# Designing a minibinder for a ComF family protein

The target is a ComF family protein from Paenibacillaceae.

Target sequence: MKDWLGRFKYRGDERLQLLFSGMFVSLFHRFLANQQWRAKDITLLTYVPLSSQRLEERGFNQAELFARGLGAAFRLPVVPLLERTRHTGKQSYKTREERIHDLRGVFVAEPSVVERLAADHHHIIIVDDVYTTGSTMNECARVIKEATPRSRVFSLTWAR

Starting binder sequence: MLKKKYKLKLNLTIKSFNNNSITLSMEALVDEDNKLTFEFYDEDSDEPLMTITYEFEDGDEIEEFLEEVADVLGIDYEDEFEEVVEEEEEE

Folding the sequences together gives this model.
Amino acid sequence: MKDWLGRFKYRGDERLQLLFSGMFVSLFHRFLANQQWRAKDITLLTYVPLSSQRLEERGFNQAELFARGLGAAFRLPVVPLLERTRHTGKQSYKTREERIHDLRGVFVAEPSVVERLAADHHHIIIVDDVYTTGSTMNECARVIKEATPRSRVFSLTWAR
Amino acid sequence: MLKKKYKLKLNLTIKSFNNNSITLSMEALVDEDNKLTFEFYDEDSDEPLMTITYEFEDGDEIEEFLEEVADVLGIDYEDEFEEVVEEEEEE
């Protein structure tokens, strides 16, 4: 297993990493208690992939860092289940409905992971790092649910 | 002694297709010794679920750290960290 802690860069400030790991751990503990689950009832953690523009601006994906912190704390696999498609800019003829749903077609589920999940019931957690309008997370969940219809998909994100 | 207190309400949302959510709030408290304590509450408890304490050299370092926290969370520090001053009661 790679040592994800060696790749974690919070502007070089380990205090931030400790704080946010504690926040996610506390909330995840509460989630498990509410579900009456143990951590091993979760199949995997994944995260919302960052756009190329934001990755260039930040140098890292905060959602991935948070997901990996949870994975380390609870000994859960963290898997890059979602990718942004390379073809998102090639739809030059969009209907009005497609414009309203600008995120349709942006994400795909990784086929090798989907194949491994197809045979059973799974609990999947998607981590996101932002207080947003939520549309990105909802589309990610939809893509995963379509790819693995037997799975239950949960999102973990900051919201006000 | 007056103590600076910052308050931030975080909503960490866990959703299924049924849109259930869990909300925690976080408070940041600064004491006279430049110790910054984060306390995490759920909506049903008056006692913190967890606390984390940091020690700093001065208040400028504390504010810099809180600005970094706000930046990572994607919020405006001045809009979301509300300074609350508590007066000492001497009676």

Every structure and binding change here is a computational prediction, unconfirmed by measurement.

## The binder's sheet

The K15H, Y54F mutant and the starting design are predicted to bind about equally: true or false? False; the mutant does better, and both substitutions carry forward. Binder Y54 hydrogen-bonds to the backbone of target R15 and L19, whereas F54, lacking the hydroxyl, packs against R15, L18 and L19. Binder position 15 trades a backbone hydrogen bond with target S155 for contact with A141. Phenylalanine plausibly suits the leucines, but the whole binder shifts, and neither substitution can take sole credit.

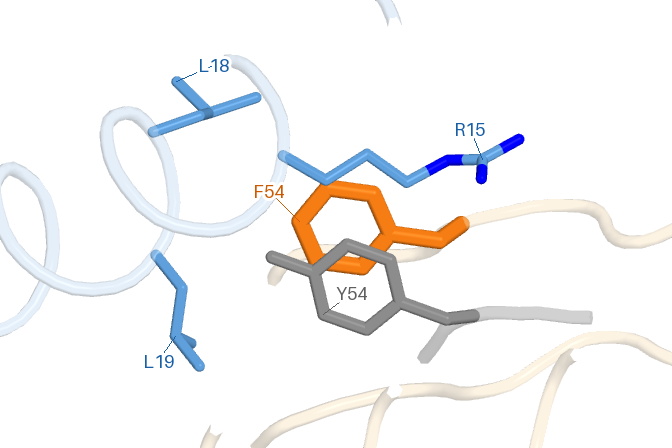
Y54F beside target R15, L18 and L19, with the old side chain gray, the new one orange and target residues blue. Only one of the repeated predictions is pictured each time, with dashes for its possible hydrogen bonds; the text counts only contacts that most of the models share.

Is the S16D, F17E mutant predicted to bind worse than the best design so far? No, better, and both substitutions stay. Binder S16 grazes target K145, and F17 has no stable partner; both replacements lightly touch target R152. Acids may complement this basic patch, though the contacts are faint. Binder I22 also reaches target N34.

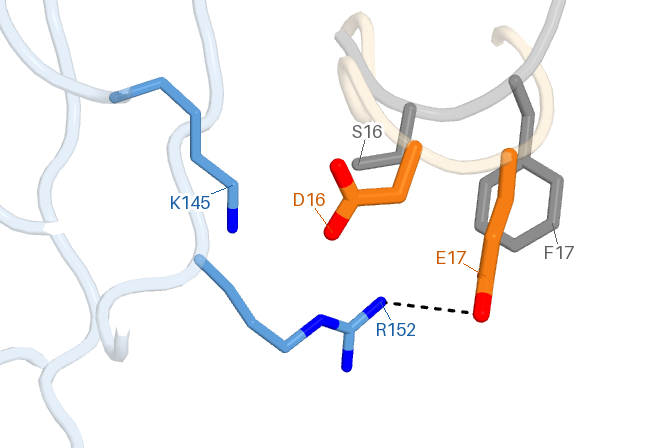
S16D and F17E near target K145 and R152.

Does I52S outperform the best design so far in predicted binding? No, they perform alike, and I52 remains. This binder isoleucine only brushes target L18, L19 and G22, so losing those contacts with serine apparently costs little.

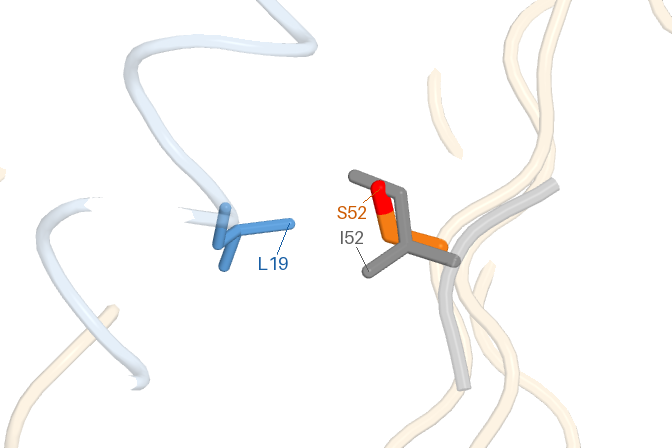
I52S near target L19, with the old binder overlaid on the new pose.

## Around target W158

The L12Q mutant is expected to bind about as well as the best design so far: true or false? False; it does worse and is dropped. Binder L12 rests against target L156, while glutamine lies against L27 and W158. These greasy neighbors probably offer its polar amide little compensation for leaving water.

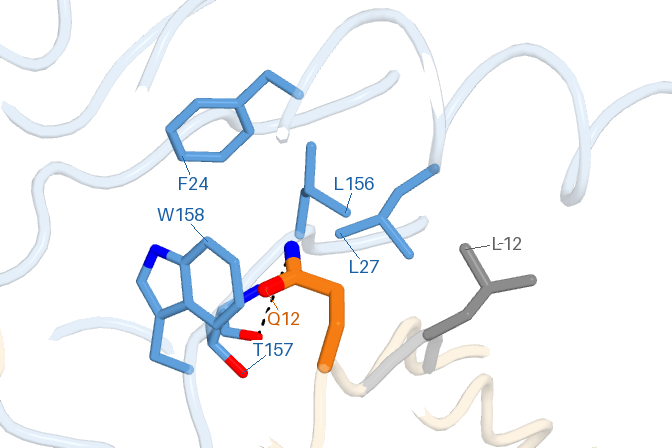
L12Q among target F24, L27, L156 and W158, with the old binder overlaid on the new pose.

Is L10E expected to weaken binding? Yes, so the leucine stays. Binder L10 packs against target W158, but glutamate merely grazes R160. A passing approach to an opposite charge seems a poor exchange for nonpolar packing.

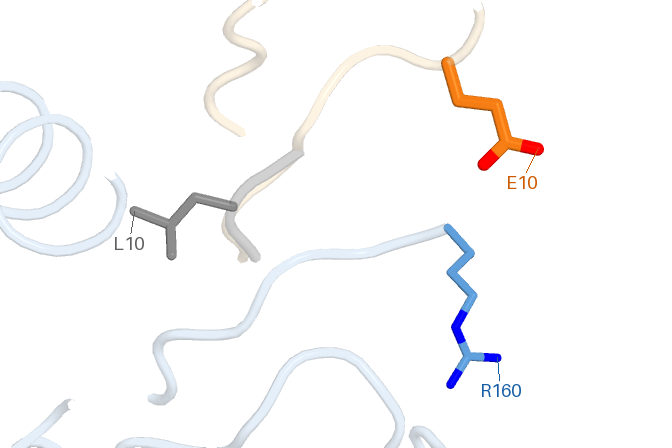
L10E near target R160, with the old binder overlaid on the new pose.

Does the L10M, F38L mutant beat the best design so far in predicted binding? No, it underperforms and is set aside. Binder M10 only skims target W158 and A159, while L38 keeps phenylalanine's contact with target L19. Looser packing at position 10 could be responsible, but so could the loss of the ring at 38.

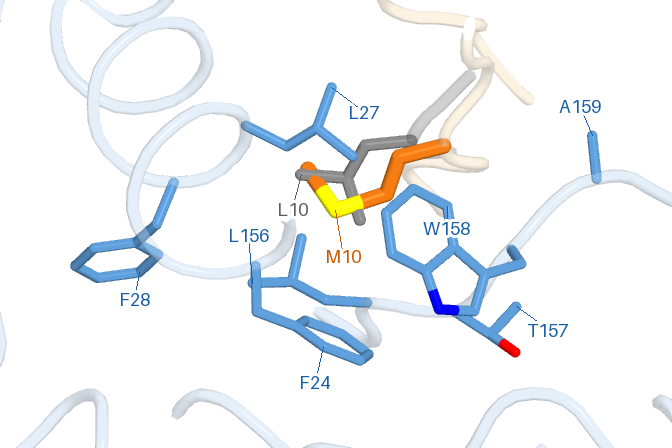
L10M near target L27, W158 and A159.

## The binder's acidic loops

The D42E, E78D mutant should, by prediction, roughly match the best design so far: true or false? False; it binds worse in the model, and neither substitution stays. Binder E42 retains aspartate's salt bridge to target R30 and adds packing against it, while position 78 has no lasting target contact either way. Binder I22 loses target N34, but the contacts offer no clear explanation.

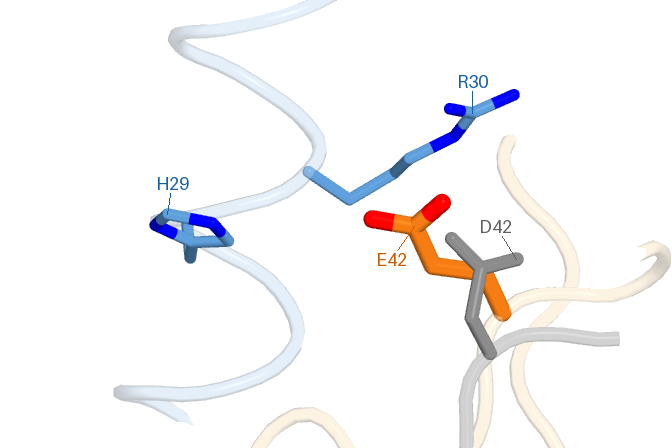
D42E beside target H29 and R30.

Is E17L worse in predicted binding than the best design so far? Yes, and it is discarded. Binder E17 lightly touches target R152, whereas leucine packs against K145. A bulky hydrophobic group may be ill suited to this charged neighborhood, even when it makes contact.

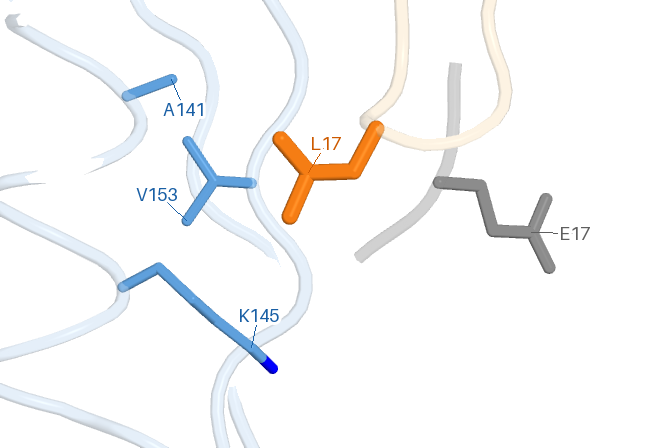
E17L near target A141, K145 and V153, with the old binder overlaid on the new pose.

## Around target R15

Does F54T improve on the best design so far in predicted binding? No, it falls far behind, and F54 stays. The binder's ring spans target R15, L18 and L19, but threonine reaches only R15. Although binder I52 picks up L18, the small polar replacement probably leaves this patch poorly covered.

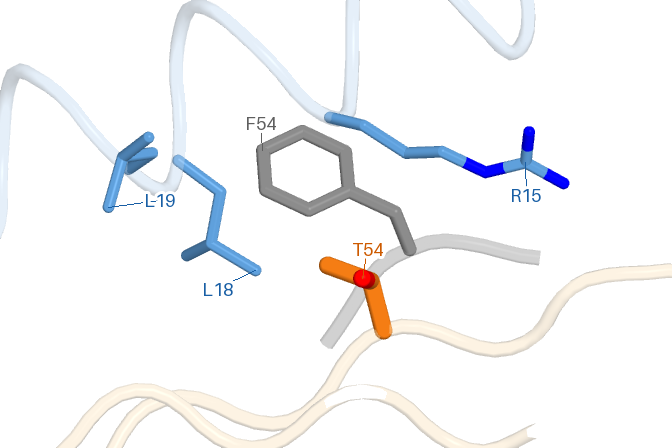
F54T beside target R15, L18 and L19.

The L49V, F65G mutant and the best design so far have similar predicted binding: true or false? False; the mutant is worse and is not kept. Binder position 49 has no stable target contact before or after. Glycine at 65 removes the ring lying against target R15 and L16, and binder F54 loses target L18. Glycine also tends to destabilize helices like the one it occupies here, making F65G the likelier cause, though it is not tested alone.

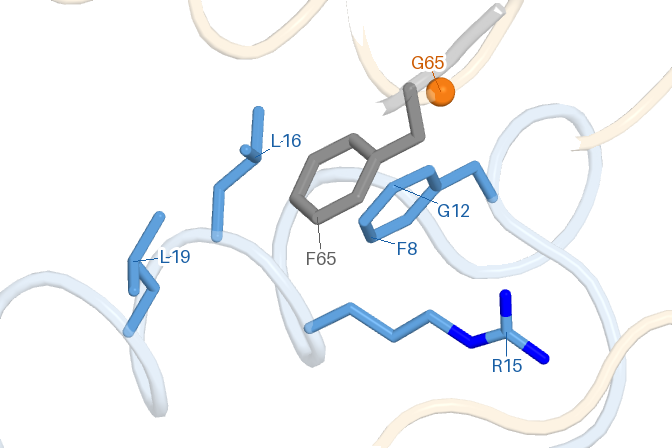
F65G near target F8, R15, L16 and L19.

## The paired strand and its surroundings

Is E17A predicted to bind worse than the best design so far? No, they are comparable, and E17 remains. Alanine gives up the binder's faint contact with target R152 at no evident cost. The charge therefore seems dispensable, and leucine's earlier setback more likely reflects its greasy bulk.

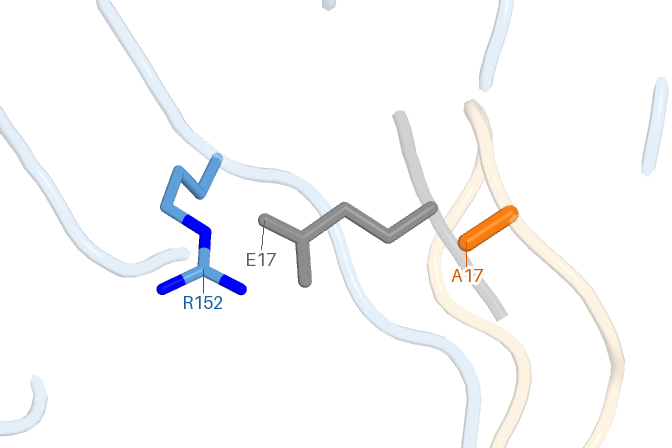
E17A near target R152.

Does K7R outperform the best design so far in modelled binding? No, they perform alike, so K7 stays. Neither side chain makes lasting target contact from the binder's first strand, and the positive charge is preserved.

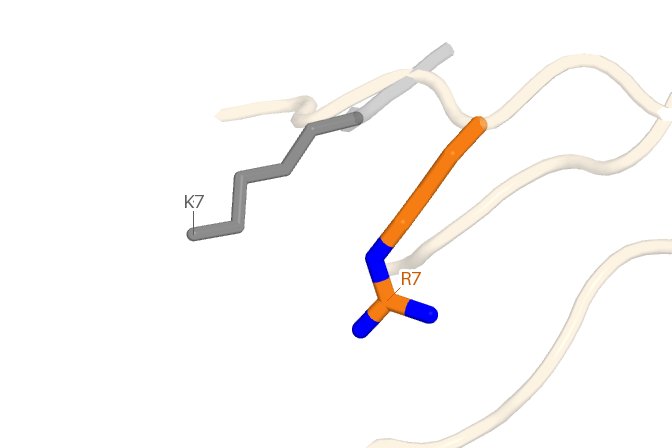
K7R with no target residue close enough to draw, and the old binder overlaid on the new pose.

The H15L, F54L mutant is expected to bind about like the best design so far: true or false? False; it does worse and is dropped. Binder H15 brushes target V153, F154 and S155, while L15 packs against S155. Binder L54 keeps target R15 but loses L18 and L19, even as binder E61 gains a salt bridge to R15. The resemblance to F54T suggests that the ring matters, although H15L may contribute.

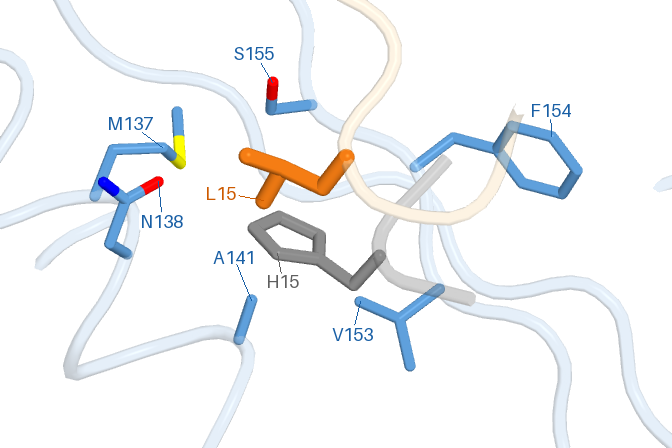
H15L near target A141, V153, F154 and S155.

Is the I14M, M50I mutant a worse predicted binder than the best design so far? Yes, and neither substitution is retained. Binder position 14 moves from target F154 to L27, F31, I125 and L156. Position 50 leaves target G22 and just grazes S26. Methionine's wider reach does not make the pair an improvement, and their effects cannot be separated.

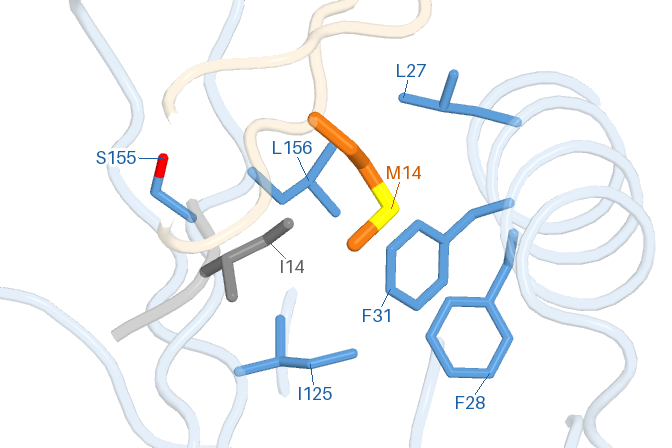
I14M among target L27, F31, I125 and L156, with the old binder overlaid on the new pose.

Does M50D surpass the best design so far in predicted binding? Yes, it outperforms and carries forward. Binder M50 packs against target G22, while aspartate barely reaches S26. Elsewhere, binder L10, V69 and V72 gain contacts with target A159, F20 and F8, respectively. A short polar residue may suit the serine and let the binder settle differently, though its own faint contact explains little.

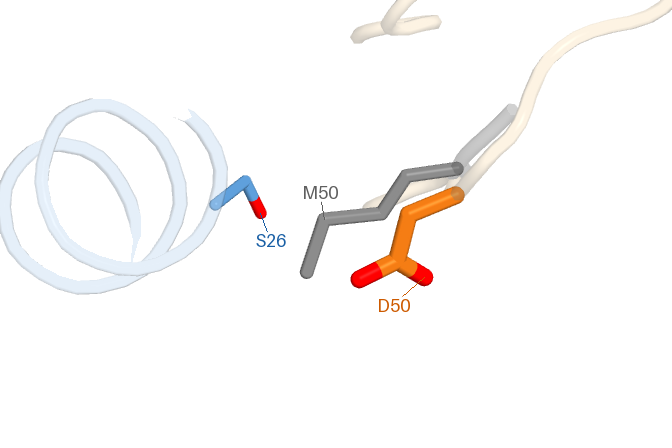
M50D near target S26, with the old binder overlaid on the new pose.

The H15L, F38V mutant and the best design so far are predicted to bind about equally: true or false? False; the mutant is far worse and is discarded. Binder H15 now forms a backbone hydrogen bond with target S155, which gives way to packing alone with leucine. Binder V38 still touches target L19, with a much smaller side chain than phenylalanine. Weaker strand pairing, reduced bulk or both could account for the drop.

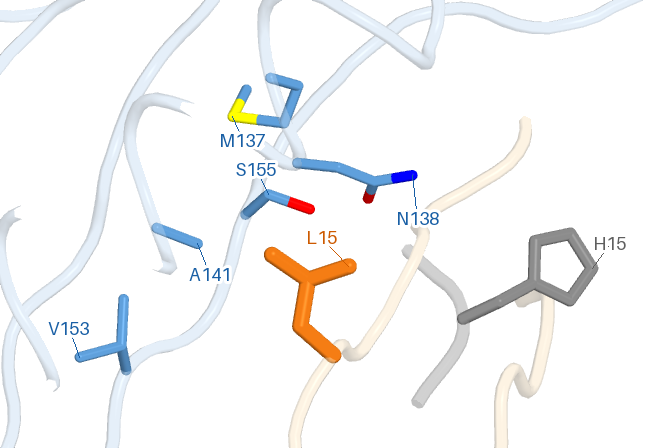
H15L near target A141, V153 and S155, with the old binder overlaid on the new pose.

Is I14L expected to bind worse than the best design so far? Yes, far worse, so I14 stays. In this design the binder's isoleucine nestles among target L27, F31, F154 and L156, whereas leucine keeps only F31 and L156. The two are equal in size, so shape probably matters: isoleucine branches next to the backbone, which also favors strands.

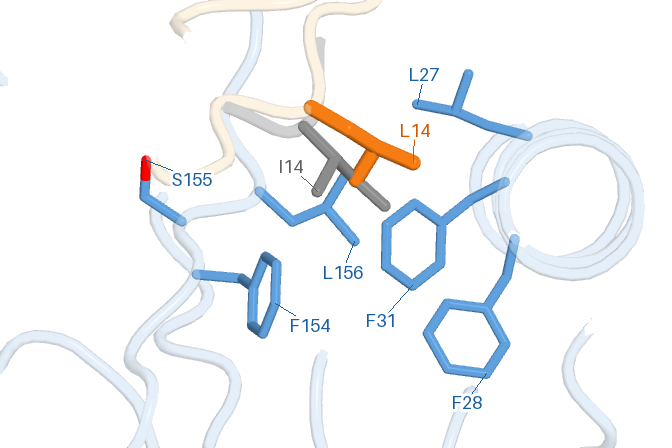
I14L among target L27, F31, F154 and L156.

Does T13V outperform the best design so far in predicted binding? Yes, and it is kept. Both binder residues form a backbone hydrogen bond with target T157, and valine preserves threonine's branching while replacing its hydroxyl with a methyl. Binder L10, L12 and I22 gain packing against target V130, L156 and L27, respectively, although some other contacts disappear. The benefit may come from better seating of the strand.

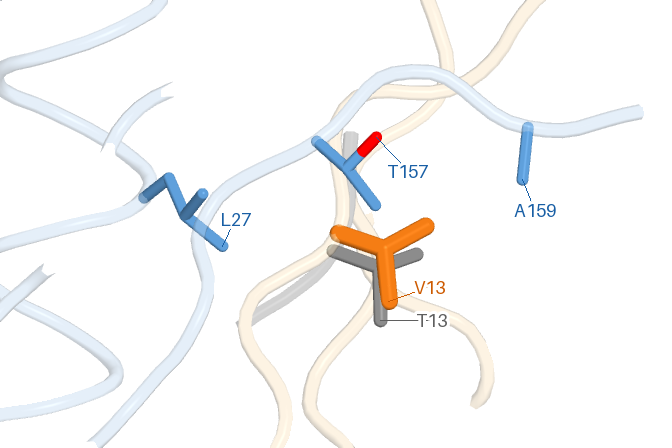
T13V near target L27, T157 and A159.

## The whole interface

The best design overall carries T13V, K15H, S16D, F17E, M50D and Y54F. It is predicted to bind far better than the starting design, with a confidently modelled interface.

Final binder sequence: MLKKKYKLKLNLVIHDENNNSITLSMEALVDEDNKLTFEFYDEDSDEPLDTITFEFEDGDEIEEFLEEVADVLGIDYEDEFEEVVEEEEEE

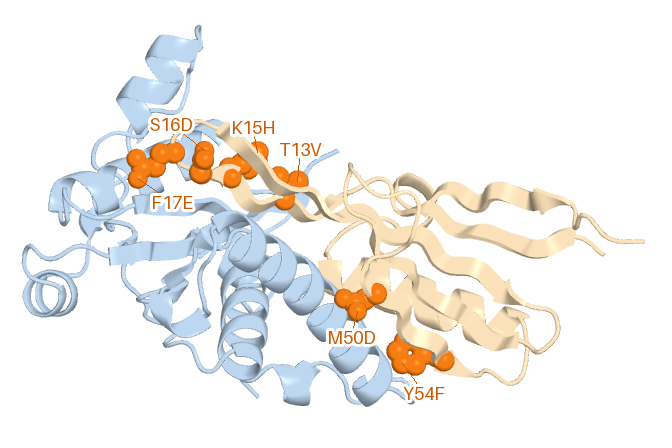
The final complex, with the target pale blue, the binder pale orange and side chains that differ from the start as orange spheres.

The predictions favor a binder that pairs with the target's strand and covers the neighboring helices with nonpolar side chains. Binder N11, V13 and H15 make backbone hydrogen bonds with target A159, T157 and S155. Beside them, the models prefer leucine at 10, against target V130; leucine at 12, against M23, F24, L27, L156 and W158; and isoleucine at 14, against L27, F31, I125 and F154.

On the helical face, they favor phenylalanine at binder position 54, covering target R15, L18 and L19. Binder F38 and F65 also look worth keeping, though both are changed only in paired substitutions. Binder V69, V72 and L73 add packing around target F20.

Acidic residues fit around this core. In the final model, binder E17, D42 and E80 form salt bridges with target K145, R30 and R160, and binder D50 hydrogen-bonds to target S26. Alanine serves about as well at 17 when tried, and positions 7 and 52 tolerate the substitutions tested.

The predictions argue against polar replacements at binder positions 10 and 12, leucine at 14 or 17, and a smaller side chain in place of the ring at 54.